The site on this target was a chemical puzzle: a crowd of acidic side chains with a few greasy ones set among them. The target was a carrier domain-containing protein from Pseudoramibacter alactolyticus, and the sequence used may be only one domain of it. Carrier domains typically hold a substrate on a flexible arm and pass it between enzymes. The surface in question was built from helices. E11, E12, D41, E44 and E45 made it strongly negative, L4, L8, M10 and L46 offered hydrophobic footholds, and Q7, Y37 and Q40 added polar or aromatic character. A binder here had to satisfy the charge without giving up the grease.

The binder was a nanobody, a single antibody domain that reaches its target mainly through three loops, CDR1, CDR2 and CDR3. Every structure and every outcome described here was computed; none of it was measured at the bench. Residues are numbered straight along each chain, not by an antibody scheme.

Target sequence: MEELMSQLWMEELELDIVPKADDSFFDLGGNSITAKYICQDLEEELGFTISIADFYISDRFADIVAAAVKKQEASK

Starting nanobody sequence: EVQLVESGGGLVQAGGFLRLSCELRGSDARPRAMAWFRQAPGKEREFVAGMSLGTDYAEFVKGRFTISRDNAKSTVYLQMSSLKPEDTAIYFCARVSLLYDGWRPENAKYWGRGTQVTVSS

In the starting model, CDR1 supplied D28, R30 and R32, CDR2 supplied L53, and CDR3 supplied R95, S97, L98, L99 and K109. R69, in the framework, formed a salt bridge with the target's E11. Each step below was compared with the best design so far.

## Step 1: D28N

D28 sat in CDR1, close to the target's D41 and E44. All three side chains were acidic, so the old residue faced charges of its own sign.

The edit came out ahead in the prediction, and N28 was carried forward. The new asparagine hydrogen-bonded to both D41 and E44. Elsewhere, the binder's Y110 came to rest against E44, while L99 lost its contact with E45. The likely reason is that a neutral, polar side chain removed a repulsion and could bond to the same acids.

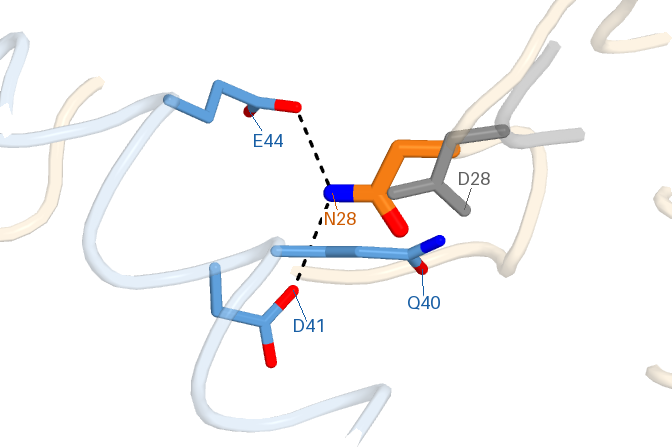
D28N in close-up, with the old side chain gray, the new one orange, and target residues Q40, D41 and E44 blue. The close-ups each come from a single predicted structure, whose polar contacts are dashed; a bond that most other predictions lack is treated as absent in the text.

## Step 2: R32S and L53V

This step changed two loops at once. In CDR1, R32 lay against L8, E11 and D41 and made salt bridges with D41, E44 and E45. In CDR2, L53 lay against M10 and E11.

The pair came out behind in the prediction, so R32 and L53 stayed. S32 kept only a contact with E11. V53 still touched M10, and its backbone hydrogen-bonded to E11. The loss of arginine's positive charge probably hurt beside so many acids, but the two edits were made together and their shares can't be separated.

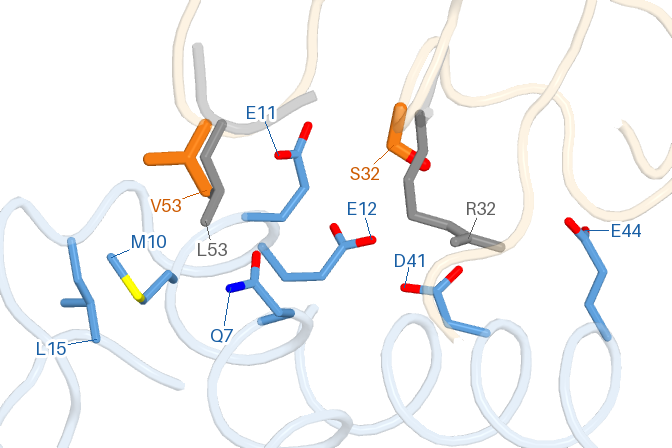
R32S and L53V beside target residues Q7, M10, E11, E12, L15, D41 and E44.

## Step 3: L98R

L98 was in CDR3, where its side chain lay against L4 and E45 and its backbone hydrogen-bonded to E45.

This edit came out ahead, and R98 joined the best design so far. The arginine kept the backbone bond and the contacts with L4 and E45, reached Q7, L8 and E11 as well, and formed salt bridges with E11 and E45. R32 shifted too, giving up D41 and E44 for a salt bridge with E12. A long, positively charged side chain plausibly suited a spot with acids and greasy residues side by side.

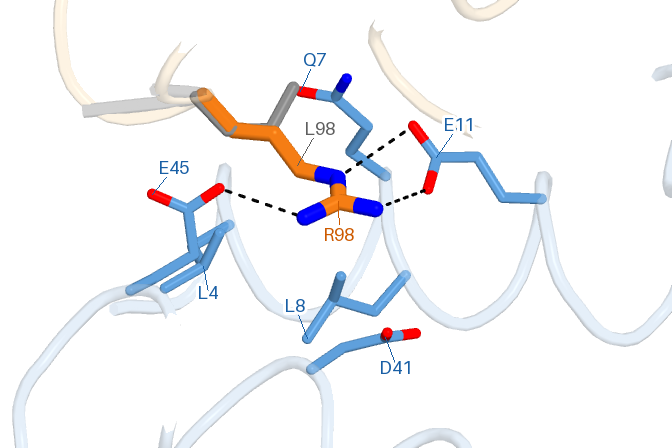
L98R beside target residues L4, Q7, L8, E11, D41 and E45.

## Step 4: D101S

D101 also belonged to CDR3, but it had no lasting contact with the target. The edit swapped an acid for a small, neutral serine.

The prediction put the two designs about level, and D101 was retained. S101 made no lasting contact either, which fits a position that seems to lie outside the interface.

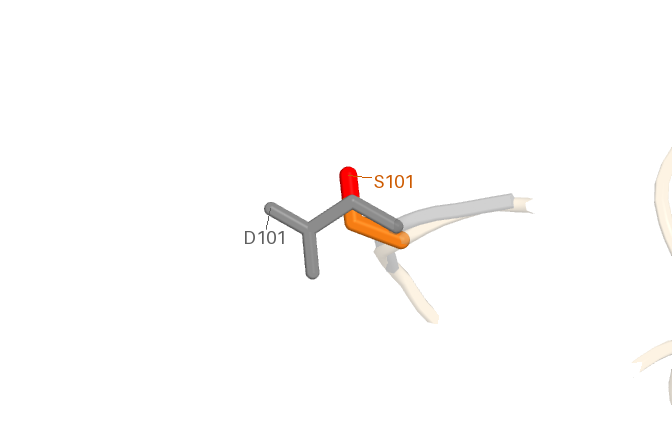
D101S, with no target residue close enough to be drawn.

## Step 5: R32P

R32 came up again, this time alone. In the best design so far it lay against E11 and formed a salt bridge with E12. Proline would remove the charge and also stiffen the backbone of CDR1.

The variant fell far behind in the prediction, and R32 stayed. The model didn't settle on a trustworthy placement of the binder, so there were no new contacts to interpret. Losing the charge, stiffening the loop, or both could be to blame.

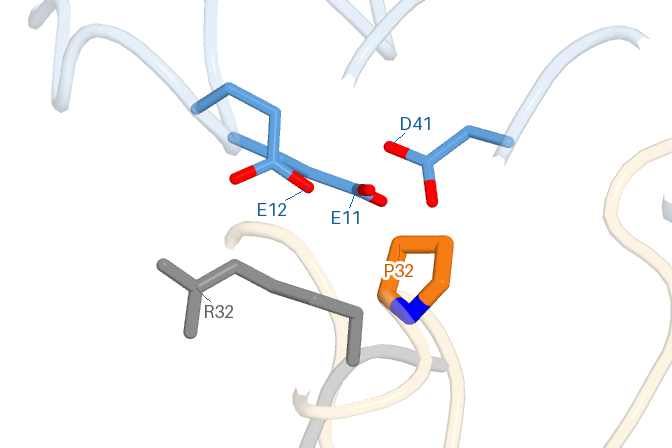
R32P laid onto the earlier design's pose, beside target residues E11, E12 and D41.

## Step 6: N28G and L99D

N28, in CDR1, hydrogen-bonded to D41 and E44. L99, in CDR3, lay against L4 and L46. Glycine would take away the first side chain, and aspartate would replace the second with an acid.

Together they came out far behind, and neither was adopted. Again the binder's placement was too uncertain to read contacts from. An acid in place of a greasy side chain, on an already acidic surface, is a plausible cause, but the glycine may have contributed as well.

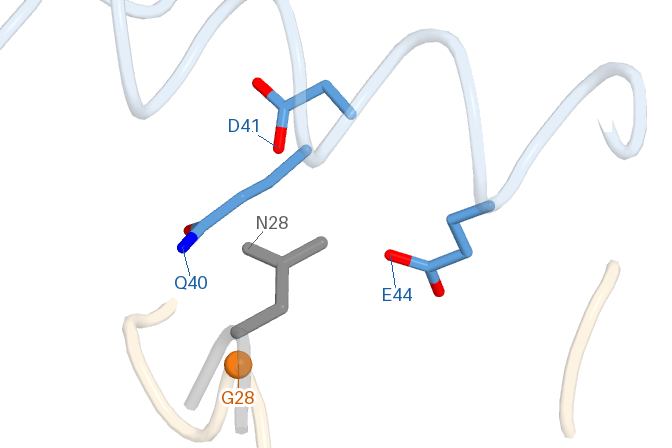
N28G beside target residues Q40, D41 and E44.

## Step 7: L99F

Here L99 was edited by itself. It touched L4 and L46, and phenylalanine would keep the position hydrophobic while making it larger and aromatic.

Even so, the variant landed far behind in the prediction, and L99 was kept. F99 still lay against L4 and L46, but K109 elsewhere in CDR3 lost its salt bridge with E44. The extra bulk may have disturbed the loop, though the listed contacts only partly account for so large a drop.

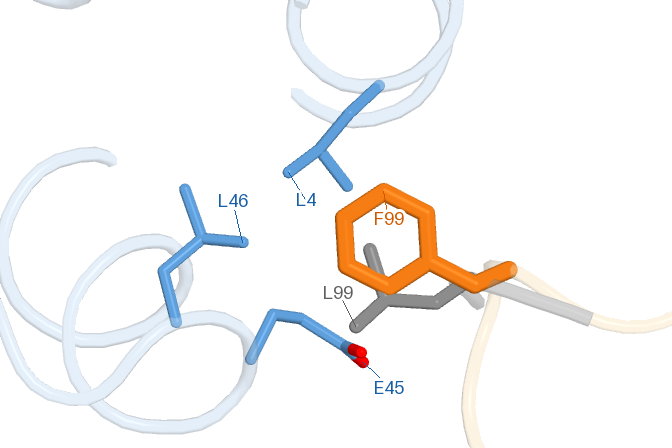
L99F beside target residues L4, E45 and L46.

## Step 8: N28D

This edit reversed step 1, now in a binder that also carried R98. N28 was hydrogen-bonded to D41 and E44, and aspartate would restore the negative charge.

It came out far behind, so N28 remained. D28 again sat near D41 and E44 with the same charge as both. R32 moved its salt bridges from E12 to D41 and E44, and K109 lost those it had with E44 and E45. Repulsion between acids is the simplest explanation, and it agrees with step 1.

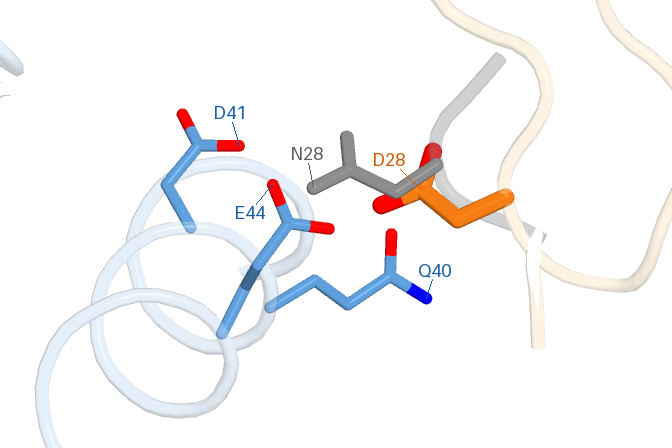
N28D beside target residues Q40, D41 and E44.

## Step 9: R98K and K109Y

Both edits fell in CDR3. R98 touched L4, Q7, L8, E11 and E45, with salt bridges to E11 and E45 and a backbone hydrogen bond to E45. K109 lay against E44 and formed salt bridges with E44 and E45.

The double edit came out far behind in the prediction, and the best design so far didn't change. K98 kept only the backbone bond to E45, though lysine is positive like arginine. Y109 did make contacts, touching E44 and E45 and hydrogen-bonding to E45. The loss of R98's side-chain contacts may explain much of the result, but this pair alone can't show how much came from each edit.

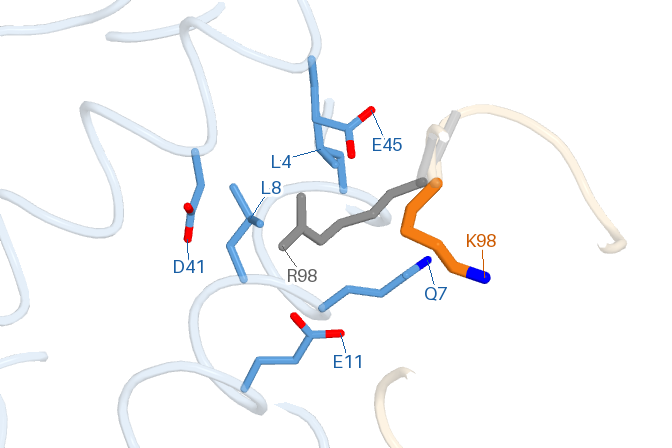
R98K beside target residues L4, Q7, L8, E11, D41 and E45.

## Step 10: R98N

R98 was next exchanged for asparagine, with nothing else altered. The arginine still had its broad contacts across L4, Q7, L8, E11 and E45 and its two salt bridges. Asparagine is polar but shorter and uncharged.

This too finished far behind, and R98 stayed in place. The whole binder shifted on the target, and N98 was left with a backbone-to-backbone hydrogen bond to E44. N28 lost its bond to D41, and R30 its bond to the backbone of Y37. Without arginine's charge and length, the earlier placement was probably less well held.

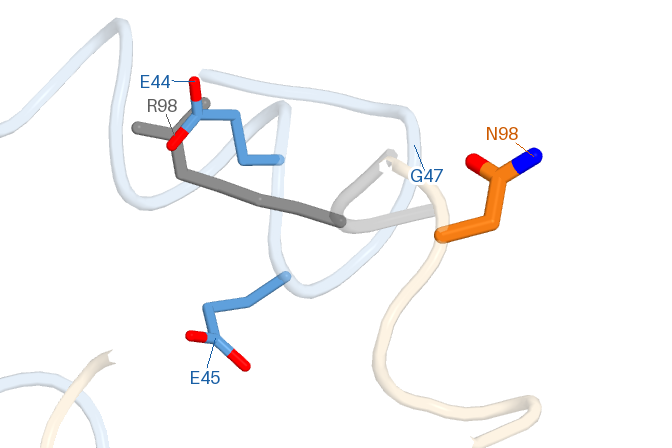
R98N, with the old binder laid onto the new pose, beside target residues E44, E45 and G47.

## Step 11: L53G

L53, in CDR2, lay against Q7, M10 and E11. Glycine would leave no side chain there.

The variant came out far behind, and L53 was kept. G53 had only a faint contact with E11. In CDR1, N28 lost its bond to D41, R30 lost its bond to Q40, and R32 exchanged E12 for E11 and D41. The missing hydrophobic side chain is the likeliest cause.

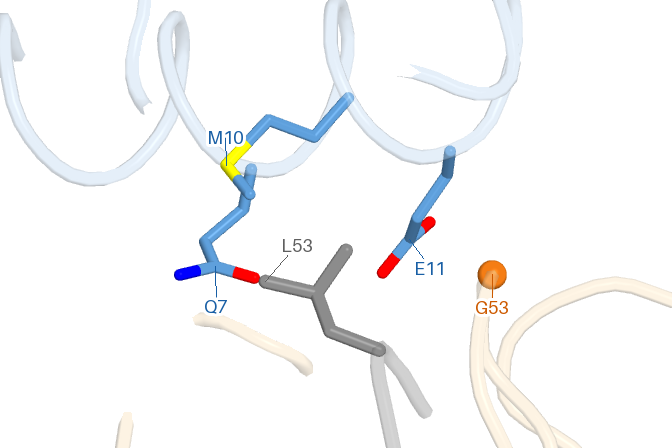
L53G beside target residues Q7, M10 and E11.

## Step 12: R30Y

R30 was one of the busiest residues in CDR1. It lay against E12 and Y37, made salt bridges with E12 and D41, and hydrogen-bonded to Q40 and to the backbone of Y37. Tyrosine would offer an aromatic ring and a hydroxyl but no positive charge.

In the prediction it came out far behind, so R30 stayed. No reliable placement emerged for the variant. The lost charge between E12 and D41 probably mattered, since tyrosine can't form those salt bridges.

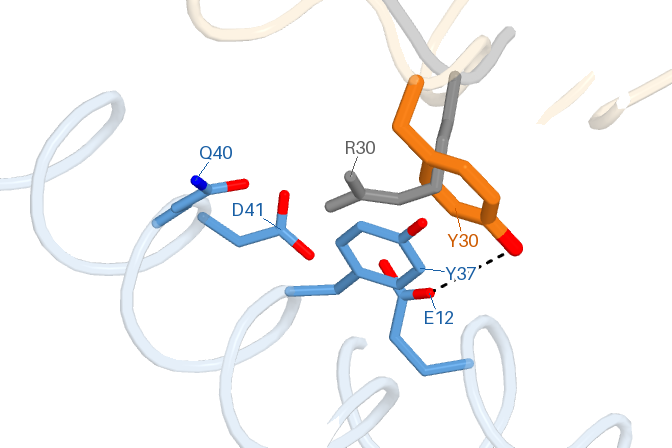
R30Y beside target residues E12, Y37, Q40 and D41.

## Step 13: S52W

S52 sat next to L53 in CDR2 and had only a slight contact with Q7. The edit put the largest natural side chain where a small one had been.

The result was far behind the best design so far, and S52 was retained. W52 gained contacts of its own, lying against Q7 and E11 and hydrogen-bonding to E11. But N28 lost its bonds to D41 and E44, and R30 its bond to the backbone of Y37. The tryptophan's bulk may have pushed CDR1 out of its better arrangement.

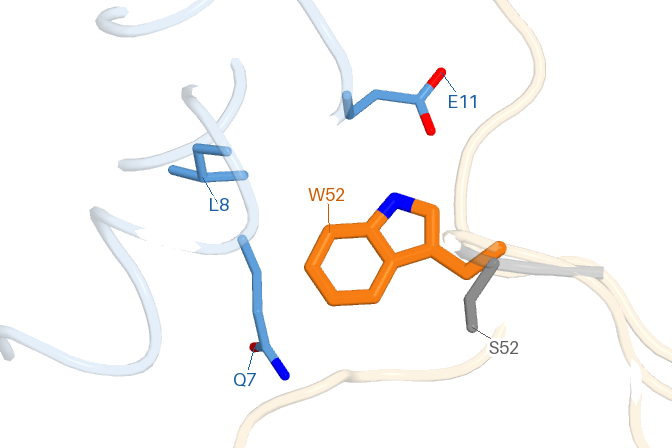
S52W beside target residues Q7, L8 and E11.

## Step 14: R98P

Proline was tried at R98, which still bridged E11 and E45 and touched L4, Q7 and L8. It would remove the charge and the reach, and its backbone has no hydrogen to give to a bond.

The edit came out behind, though not by as much as asparagine had, and R98 remained. P98 touched only E45, and R32 turned from E12 toward L8 and D41. The lost salt bridges are again the likely reason. The contacts don't explain why proline fared less badly than asparagine.

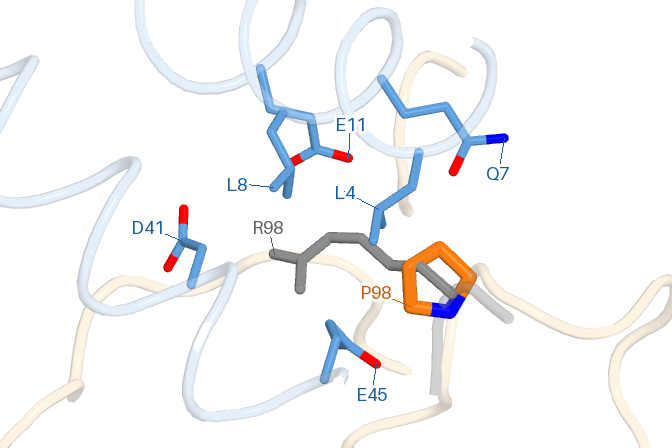
R98P beside target residues L4, Q7, L8, E11, D41 and E45.

## Step 15: L53N

L53 still rested against Q7, M10 and E11. Asparagine is similar in size but polar.

It came out behind in the prediction, by less than glycine had, and L53 was kept. N53 held on to M10 and E11 and hydrogen-bonded to the backbone of L15, yet R98 lost its contact with L4 and R30 its bond to Q40. A polar group was probably a poorer match for M10 than leucine, even with a new hydrogen bond.

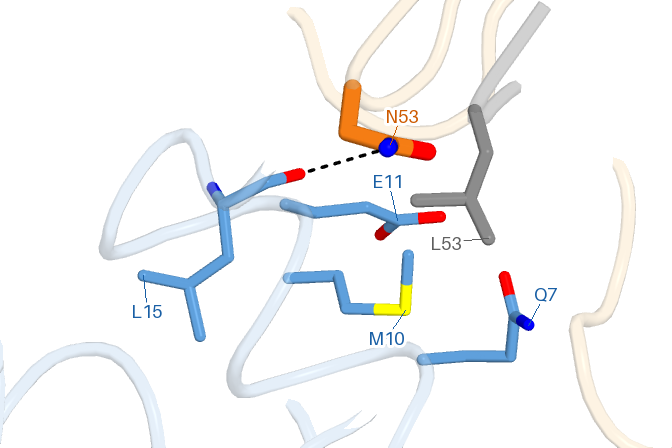
L53N beside target residues Q7, M10, E11 and L15.

## Step 16: R32D

At R32, which touched E11 and formed a salt bridge with E12, the edit reversed the charge from positive to negative.

The variant came out behind, and R32 stayed. D32 sat near E11, E12 and D41, all acids like itself, so repulsion is the natural inference. The drop was nonetheless smaller than with proline in step 5, which hints that proline's effect on the loop did harm beyond the lost charge.

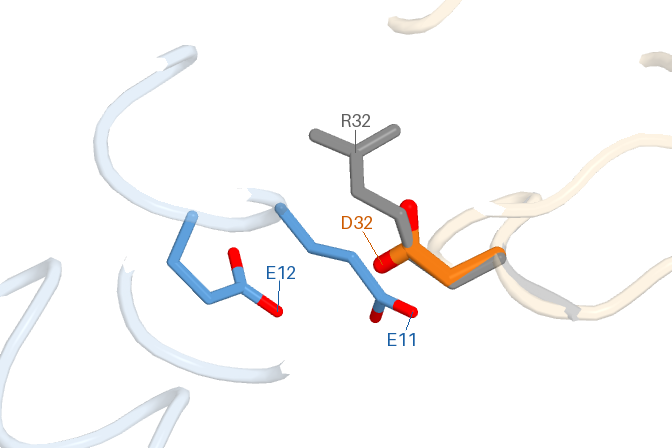
R32D beside target residues E11 and E12.

## Step 17: S27G and K109L

S27, in CDR1, had no lasting contact with the target. K109, in CDR3, lay against E44 and formed salt bridges with E44 and E45. Leucine would give up that charge.

The pair came out ahead in the prediction, and both edits were carried forward. G27 still made no lasting contact, and L109 only grazed E44 and E45. R95 now lay against E44, while N28 lost its bond to E44. The contacts don't explain the gain, and the credit can't be divided between the two edits.

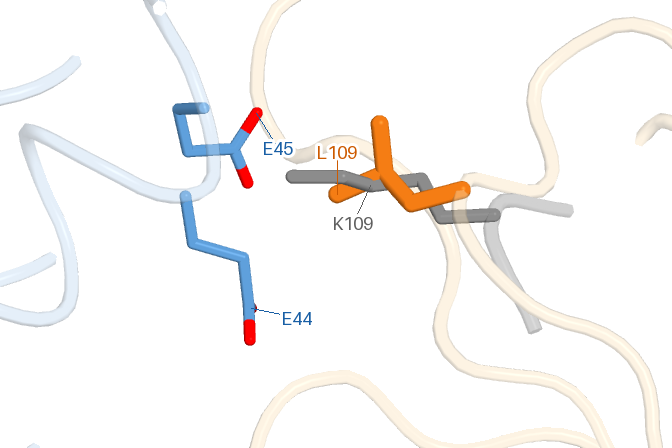
K109L beside target residues E44 and E45.

## The best design overall

The design from step 17 was the best overall, far ahead of the start in the prediction. It carried S27G, D28N, L98R and K109L. Confidence in its modelled interface was only moderate.

Final nanobody sequence: EVQLVESGGGLVQAGGFLRLSCELRGGNARPRAMAWFRQAPGKEREFVAGMSLGTDYAEFVKGRFTISRDNAKSTVYLQMSSLKPEDTAIYFCARVSRLYDGWRPENALYWGRGTQVTVSS

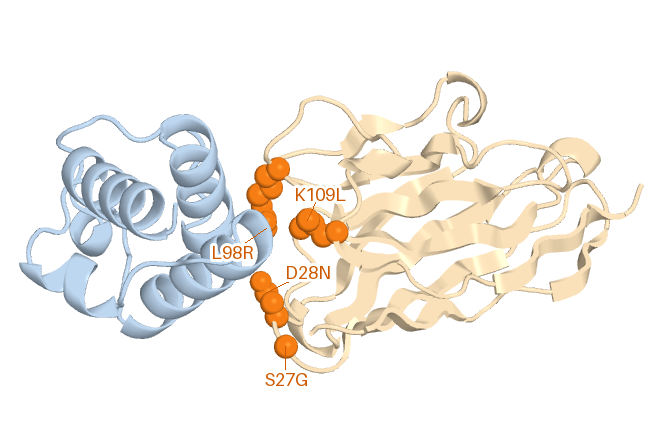
The whole final complex, with the target pale blue, the binder pale orange, and the side chains that differ from the start shown as orange spheres.

## What this target wants from a binder

The predictions favor positive charge at a few particular places. R30 bridges E12 and D41, and tyrosine failed there. R32 works beside E11 and E12, and proline and aspartate both lost ground, as did serine in a paired edit. R98 spans E11, E45 and the greasy residues near them. Asparagine and proline fell behind there, and so did lysine, though alongside another edit.

Positive charge isn't needed everywhere. Leucine at 109 was part of a winning pair, so that lysine appears dispensable, at least together with S27G. At position 28 a neutral, polar asparagine is favored over aspartate, which did worse in both directions of the test.

Two positions call for leucine. L53 sits over M10, where glycine and asparagine were both worse. L99 meets L4 and L46, where phenylalanine was much worse and aspartate failed in a pair. Position 52 is better kept small than filled with tryptophan. R95 and S97 also touch E44 and E45, but they were never varied, so their importance is untested.

The things to avoid are acids facing this acidic surface, proline at 32 or 98, and bulk added for the sake of contact. S52W gained contacts of its own and still came out far behind, so a new contact is worth little if it costs the ones already in place.